# Charge and shape at a basic site on a DUF7344 protein

Arginine and lysine pose a double problem for a binder: their charged tips need polar partners, while their long stems offer a surface for nonpolar contact. This site, on a DUF7344 domain-containing protein from Haloarculaceae, mixes such residues with valine, tyrosine and histidine. All structures and effects described here come from a predictive model, and real binding may differ.

Target: MERDDEGLTEDRIFTLLSMGRRRELLRAVDRLGGEATVGDVTNEIVTGEHGTDAGARARKTVYVSLHQTHLPRLVESGALVHDVHEKTVHLTERGDVLLAYLRFDPTAERAGLLSRVLRPGGRNRAK

Starting minibinder: MREVTRADLEAILAELRAYYYRGNYKEGIREFKRFLEEFPELEPYFDESEFLDEDEDDEEIQELDLIAAIIFLEELLA

Predicted starting complex, target first:
């Protein structure tokens, strides 16, 4: 069986995206412009999970978990580059693929509702 | 004074791991801070100073601080 040497199969995509922290990590780097320090990424994730009232424990927990678990996995996949000396993470083209999966929502009721509203005939909510 | 060597990094890493194993988290952080003071060329590379709070009383937070120091040393040695 031939193996995809380019590294990012559909099965790997869904495995990588199965963890909420990895999804939030990718989103945080993207919101920060595609490159950011690990510290800034940590702050972004903490703010999204806890608002501005997060204590030191929340920030330190996220920081450690990124280094021990989630950054290594996304770096191994090629989705991020982690420059350990500059303490930065950089979103790659593969990372953009993962983000596209996160933005795609096949159950997007708002998009479907807009299509139905724009269509004459009064078919709004079924049931 | 003198530049840090790989042997210096390996020695402090082993020491911090020993503190971690024994649950002596505050002592480990104190020793790591002393190491950074001895080798100030490392300080720009460890820019998470909040992990160096010697006055922290919460043991779970102390543990996280020591883990962060160990990660730093492991990454330098990688």
């Amino acid at each position: 069986m031939e193996r995809d040497d380019e590294g990012l199969t559909e099965d790997r995509i869904f495995t990588l995206l199965s963890m909420g922290r990895r999804r939030e990590l990718l989103r945080a780097v993207d919101r920060l412009g595609g490159e950011a320090t690990v510290g800034d990424v940590t702050n972004e994730i903490v703010t999204g999970e806890h608002g501005t009232d997060a204590g030191a424990r929340a920030r330190k927990t996220v920081y450690v978990s990124l280094h021990q678990t989630h950054l290594p996995r996304l770096v191994e996949s090629g989705a991020l580059v982690h420059d350990v000396h500059e303490k930065t993470v950089h979103l790659t083209e593969r990372g953009d693929v993962l983000l596209a999966y996160l933005r795609f929502d096949p159950t997007a009721e708002r998009a479907g509702l807009l299509s139905r509203v724009l269509r004459p005939g009064g078919r709004n909510r079924a049931k | 004074m003198r530049e840090v060597t790989r042997a210096d990094l390996e020695a402090i890493l082993a020491e911090l791991r020993a503190y971690y194993y024994r649950g002596n988290y505050k002592e480990g952080i104190r020793e790591f801070k002393r190491f950074l003071e001895e080798f100030p060329e490392l300080e720009p590379y460890f820019d998470e100073s909040e992990f160096l709070d010697e006055d922290e009383d919460d043991e779970e937070i102390q543990e996280l601080d020591l883990i962060a120091a160990i990660i730093f040393l492991e990454e330098l040695l990688a």

The binder's fourth helix lies against a target helix bearing Arg57, Lys60, Val64 and His67, while an acidic binder loop approaches the target's Arg59 and Tyr63. Each mutant is built from and compared with the reference, the best design so far.

## 1. I12M and I67S

When I12M and I67S are introduced, predicted binding improves. Binder position 12, in the first helix, makes no lasting target contact with either side chain. In the fourth helix, Ser67 touches target Val64 as isoleucine did, and binder Ile71 now reaches that valine too. The smaller residue may let the helix settle, though neither substitution is tested alone. This mutant becomes the reference.

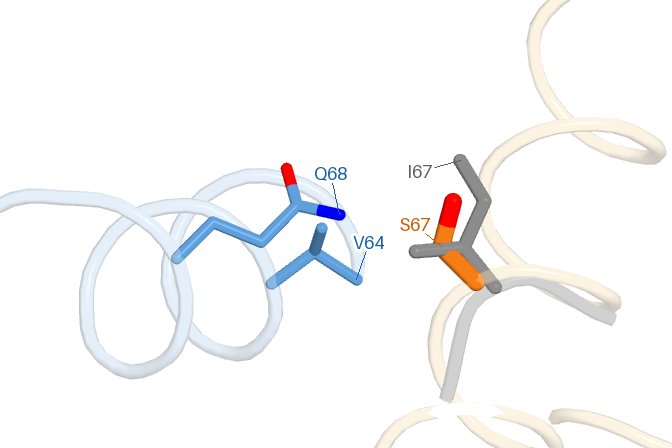
I67S near target Val64 and Gln68, with the old side chain gray, the new one orange and target residues blue. These views use one predicted model apiece and draw its polar contacts as dashes; a bond that most other predictions lack is treated as absent in the text.

## 2. S49I

With S49I applied, binding is presumably much reduced. Neither serine nor isoleucine at this loop position holds a contact with the target. Binder Glu50 stops resting against target Lys60, while contacts appear elsewhere, so the size of the loss is not readily explained.

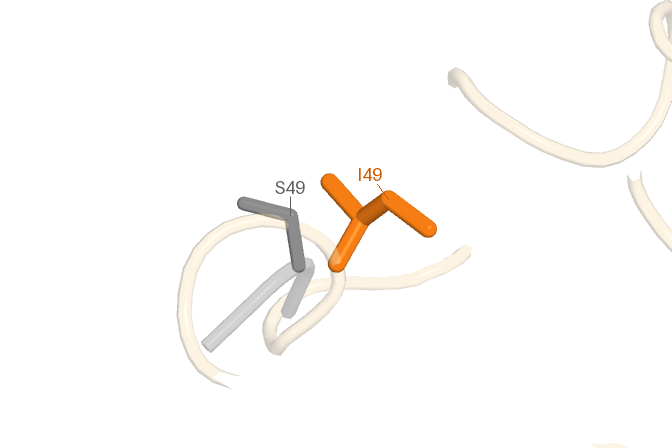
S49I, with no target residue near enough to show.

## 3. Y45Q, S49I and S67I

Once Y45Q, S49I and S67I are introduced, the modelled interaction weakens sharply. The binder's Gln45 keeps the backbone hydrogen bond to target Lys87, Ile49 meets target Tyr63, and Ile67 still touches target Val64. However, binder Asp47 loses its salt bridge to Lys87, and Glu48 and Glu50 lose theirs to target Arg59. The new nonpolar contact apparently cannot repay the lost charge pairing.

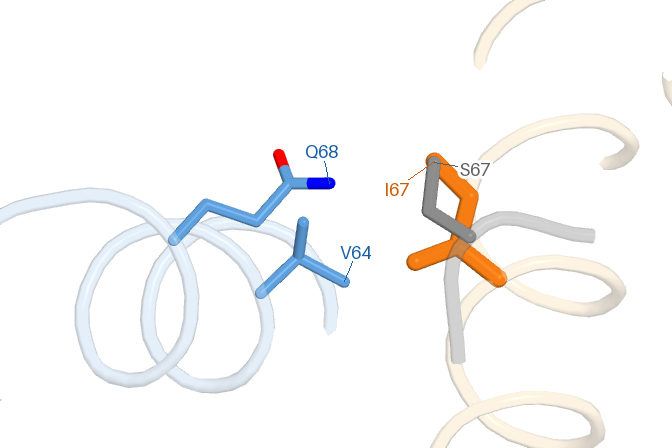
S67I beside target Val64 and Gln68.

## 4. E48A

E48A is predicted to be strongly affinity-reducing. The binder's Glu48 pairs with target Arg59 and leans on target Tyr63; alanine has neither the charge nor the reach to do so. Binder Asp47 also parts from target Lys87, suggesting that the glutamate helps position the surrounding loop.

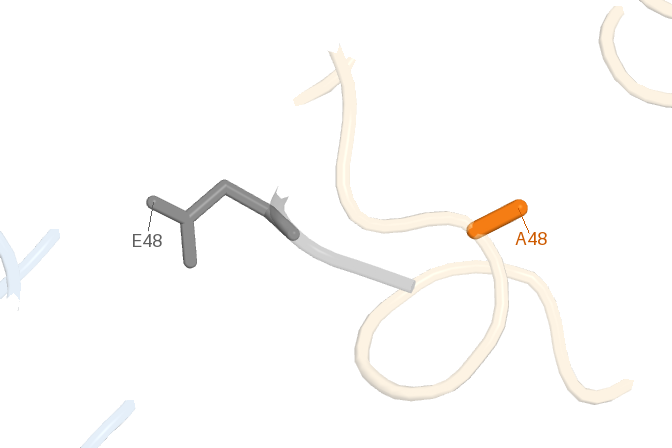
E48A, with the old binder laid onto the new pose and no target residue in range.

## 5. L52G

With L52G, expected binding gets far worse, and the complex can no longer be modelled reliably. The binder's Leu52 has no persistent target contact to lose. Glycine may instead loosen the loop that presents the acidic side chains.

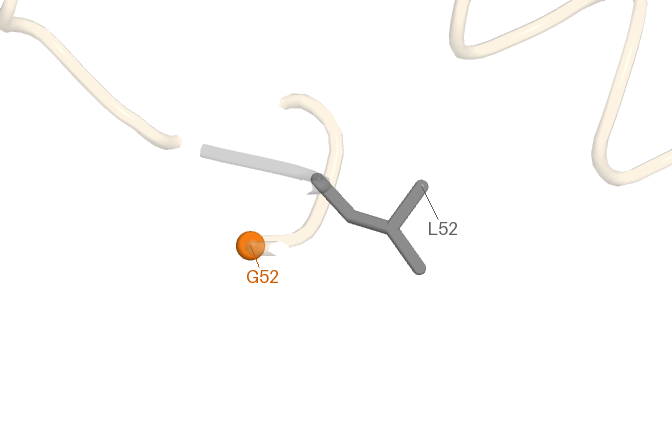
L52G, with no target residue close enough to draw.

## 6. E48D and D65G

The mutant carrying E48D and D65G is predicted to bind much more loosely, with no dependable placement on the target. Aspartate shortens the binder side chain that reached target Arg59 and Tyr63. Glycine removes the carboxylate paired with target Lys60 and may destabilize the fourth helix. Either could be responsible.

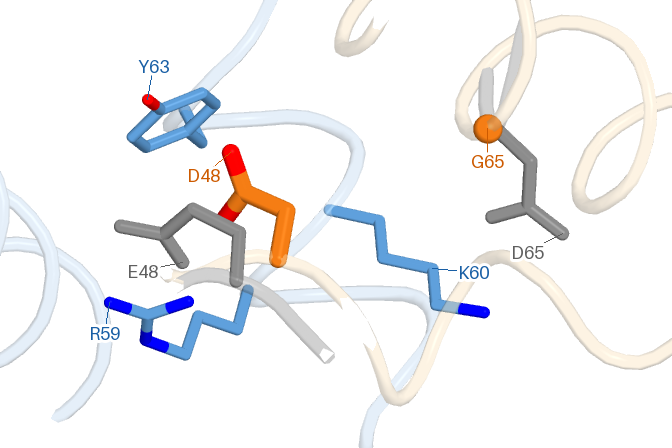
E48D and D65G laid onto the earlier pose, near target Arg59, Lys60 and Tyr63.

## 7. D47K and F72Y

When D47K and F72Y are introduced, predicted binding declines steeply. Binder Tyr72 only grazes target Lys87, as phenylalanine did, but the charge reversal at loop position 47 abolishes a salt bridge to that lysine. Binder Glu48 also leaves target Arg59 and Tyr63, while binder Tyr45 shifts to target Gly39 and Tyr63. Repulsion plausibly rearranges the loop, although the substitutions are not separated.

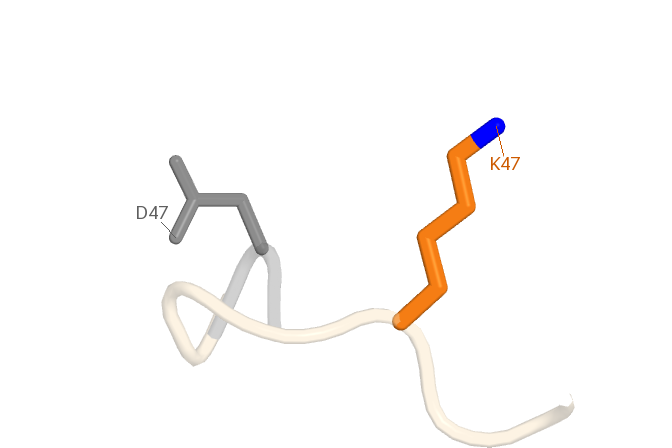
D47K, with the old binder laid onto the new pose and no target residue nearby.

## 8. D65E

With D65E applied, binding is presumably greatly reduced, and the binding mode becomes uncertain. Glutamate retains the charge with which binder Asp65 pairs with target Lys60, but adds a methylene group. This salt bridge seems to depend on length as well as charge.

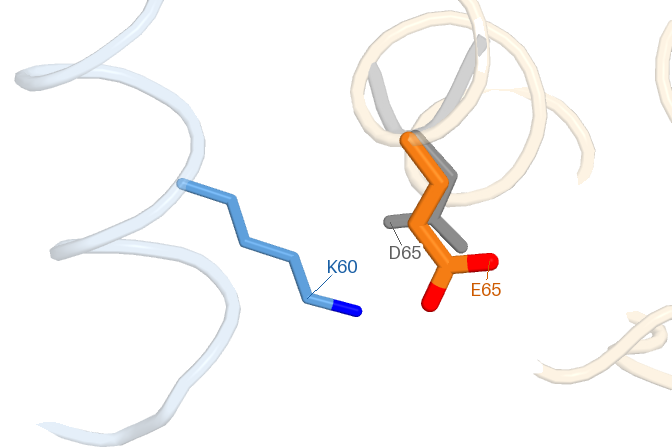
D65E laid onto the earlier pose, beside target Lys60.

## 9. Y45Q, S49I and A68I

Once Y45Q, S49I and A68I are introduced, the computed interaction strengthens. The binder's Ala68, in the fourth helix, only brushed target Tyr63 and Val64; isoleucine fits against both and against Lys60. Binder Ile49 meets target Tyr63 and Lys87. That lysine loses its bonds to binder positions 45 and 47 but gains a salt bridge to binder Glu75.

Y45Q and S49I also appear in mutant 3, so filling the space at position 68 is an attractive explanation, though that mutant differs at position 67 too. All three substitutions pass into the new reference.

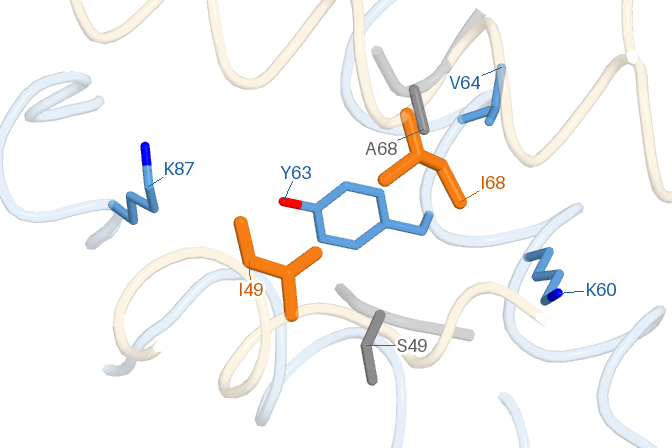
A68I and S49I among target Lys60, Tyr63, Val64 and Lys87.

## 10. I61V, L64E and E75Q

The combination of I61V, L64E and E75Q is predicted to be severely affinity-reducing, leaving no trustworthy arrangement of the complex. Valine trims the binder side chain lying along target Arg57. Glutamate puts a charge where leucine covered target Lys60, Thr61 and Val64. Glutamine cannot keep the salt bridge to target Lys87. Any of these fourth-helix changes could contribute.

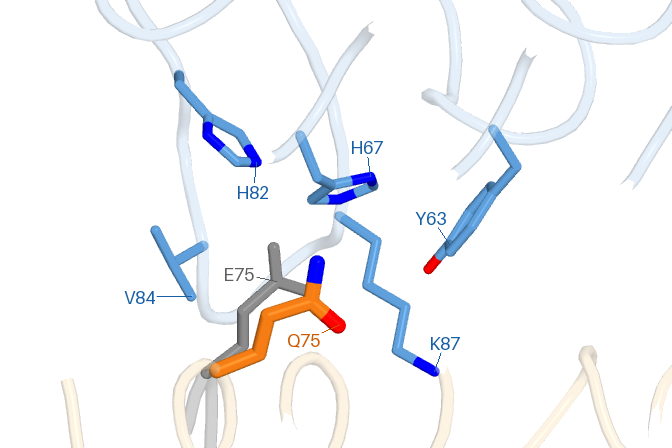
E75Q near target Tyr63, His67, His82, Val84 and Lys87.

## 11. L64F

With L64F, modelled binding gets much worse. The binder's phenylalanine still touches target Thr61 and Val64 but loses leucine's contact with Lys60. A flat, bulky ring probably fits this surface less well than a branched aliphatic chain.

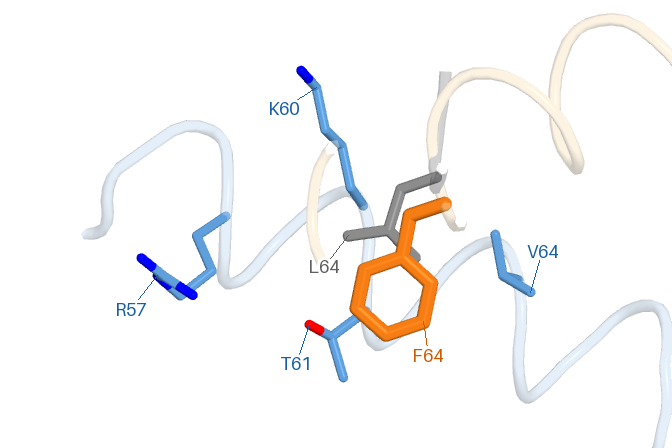
L64F among target Arg57, Lys60, Thr61 and Val64.

## 12. D8E, L16I and D57E

With D8E, L16I and D57E, the binder is expected to bind about as before. These conservative substitutions lie in its first helix and a loop, without sustained target contact before or after. The reference is retained.

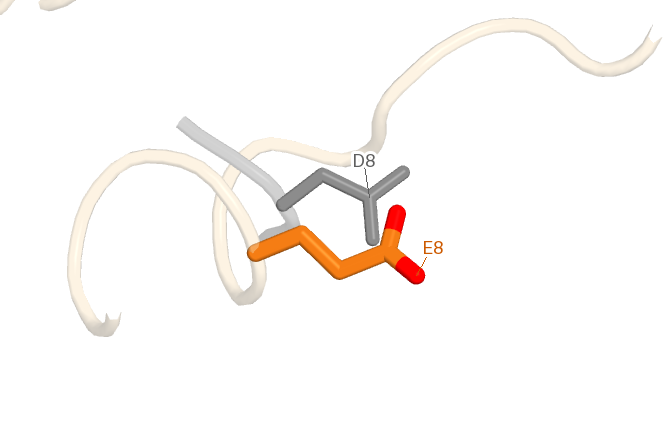
D8E, with no target residue within drawing distance.

## 13. S67I and E75S

When S67I and E75S are introduced, predicted binding declines markedly. Binder position 67 touches target Val64 either way. Serine at 75, however, gives up the glutamate's hydrogen bond to target His67, contact with Val84 and salt bridge to Lys87. This loss is the likelier cause, though Ile67 may share the blame.

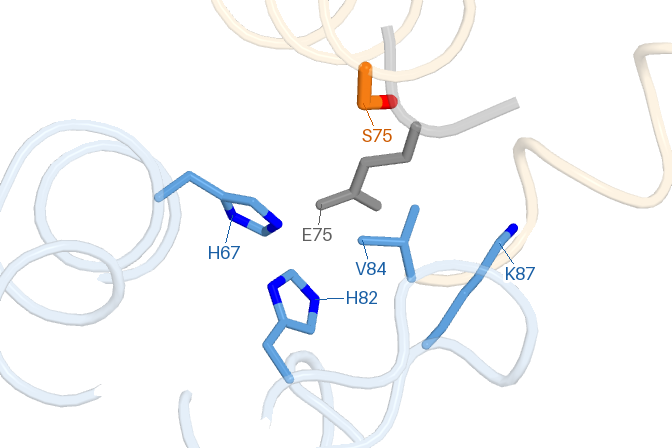
E75S near target His67, His82, Val84 and Lys87.

## 14. D65N

With D65N applied, binding is presumably far weaker. Asparagine nearly matches aspartate in size, but offers target Lys60 only a hydrogen bond in place of a salt bridge. Together with D65E, this suggests that binder position 65 needs both negative charge and short reach.

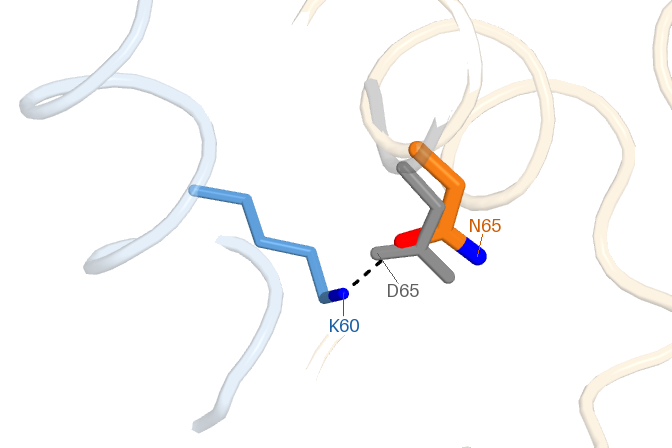
D65N beside target Lys60.

## 15. L64F, I68V and E75K

Once L64F, I68V and E75K are introduced, the predicted interaction weakens greatly and its geometry is left unresolved. L64F is already unfavorable alone. Valine also shrinks the binder's contact surface facing target Tyr63 and Val64, and lysine brings a like charge toward target Lys87. Their separate costs are unknown.

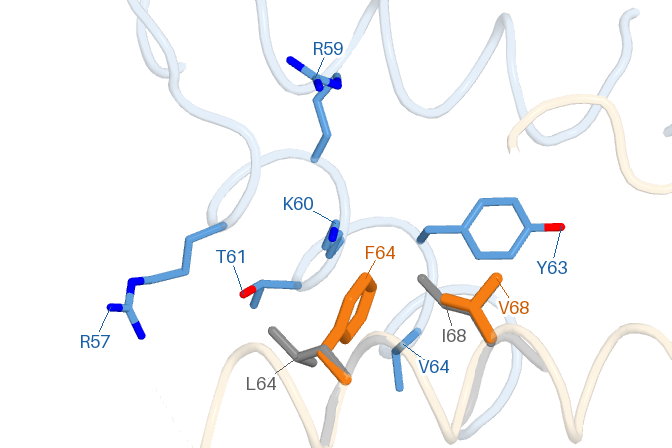
L64F and I68V laid onto the earlier pose, near target Lys60, Thr61, Tyr63 and Val64.

## 16. I61T and I71V

The pair I61T and I71V is computed to be strongly affinity-reducing. Binder Thr61 exchanges nonpolar contact with target Arg57 for a hydrogen bond, while binder Val71 still touches target His67. Both substitutions remove hydrophobic surface, which the new bond apparently does not offset.

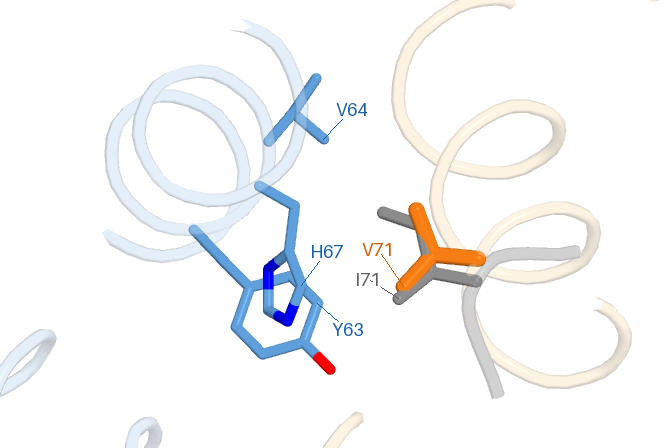
I71V near target Tyr63, Val64 and His67.

## 17. I68M

With I68M, predicted binding gets worse. The binder's methionine reaches target Lys60 and Tyr63 but misses Val64, and binder Asp65 sits less snugly against Lys60. Isoleucine's compact branch seems to fill this space better than a flexible chain.

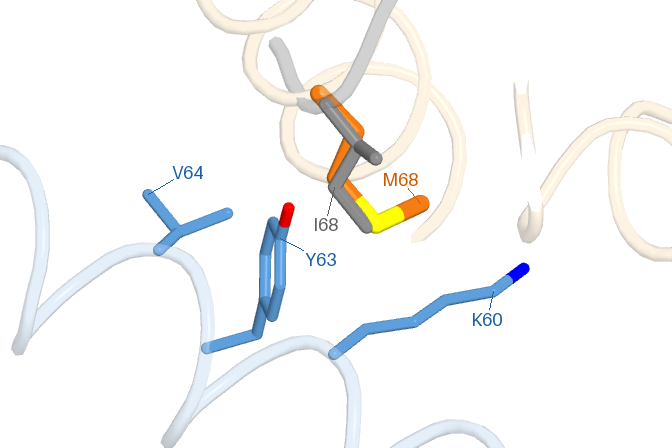
I68M among target Lys60, Tyr63 and Val64.

## 18. F72V

Once F72V is adopted, the binder is predicted to bind more tightly. Both side chains at this fourth-helix position merely skim target Lys87. The new contacts belong to binder Glu48, which settles against target Gly39 and hydrogen-bonds to its backbone and to Tyr63. Removing the ring may give the loop room to move. This mutant becomes the reference.

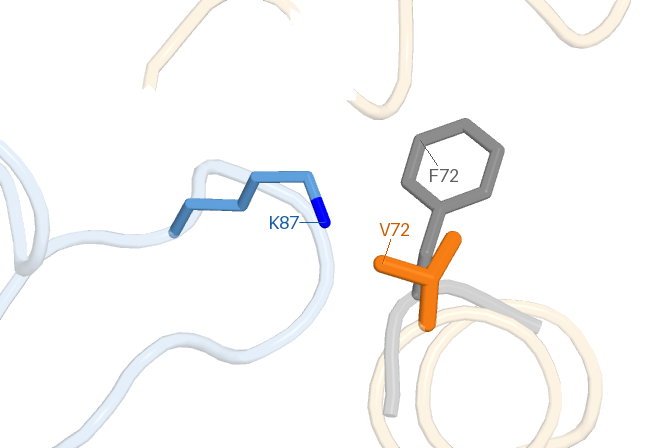
F72V beside target Lys87.

## What the predictions favor

Mutant 18 is the best design overall, with a confidently modelled interface and far better predicted binding than the start. It carries I12M, Y45Q, S49I, I67S, A68I and F72V.

Final sequence: MREVTRADLEAMLAELRAYYYRGNYKEGIREFKRFLEEFPELEPQFDEIEFLDEDEDDEEIQELDLSIAIIVLEELLA

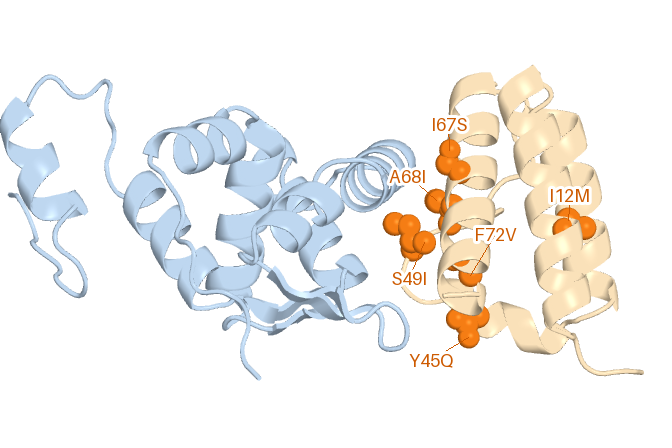
The final complex, with the target pale blue, the binder pale orange and side chains changed from the start as orange spheres.

The predictions favor an aliphatic core bordered by carboxylates. On the binder's fourth helix, Leu64 and Ile68 cover target Lys60 and Val64, flanked by Ile61 against target Arg57 and Ile71 against target Val64 and His67. Valine is preferred to phenylalanine at binder position 72. Ser67 and Ile49 are supported only in combination with other substitutions.

Around this core, the binder's short Asp65 pairs with target Lys60, and its Glu75 with target His67 and Lys87. In the binder loop, Glu48 reaches target Gly39 and Tyr63, while Glu50 pairs with target Arg59. The models disfavor a ring at binder position 64, methionine at 68, alanine at 48, glycine at 52, and a longer or neutral residue at 65. Mutants that place lysine near the target's Lys87 also fare poorly.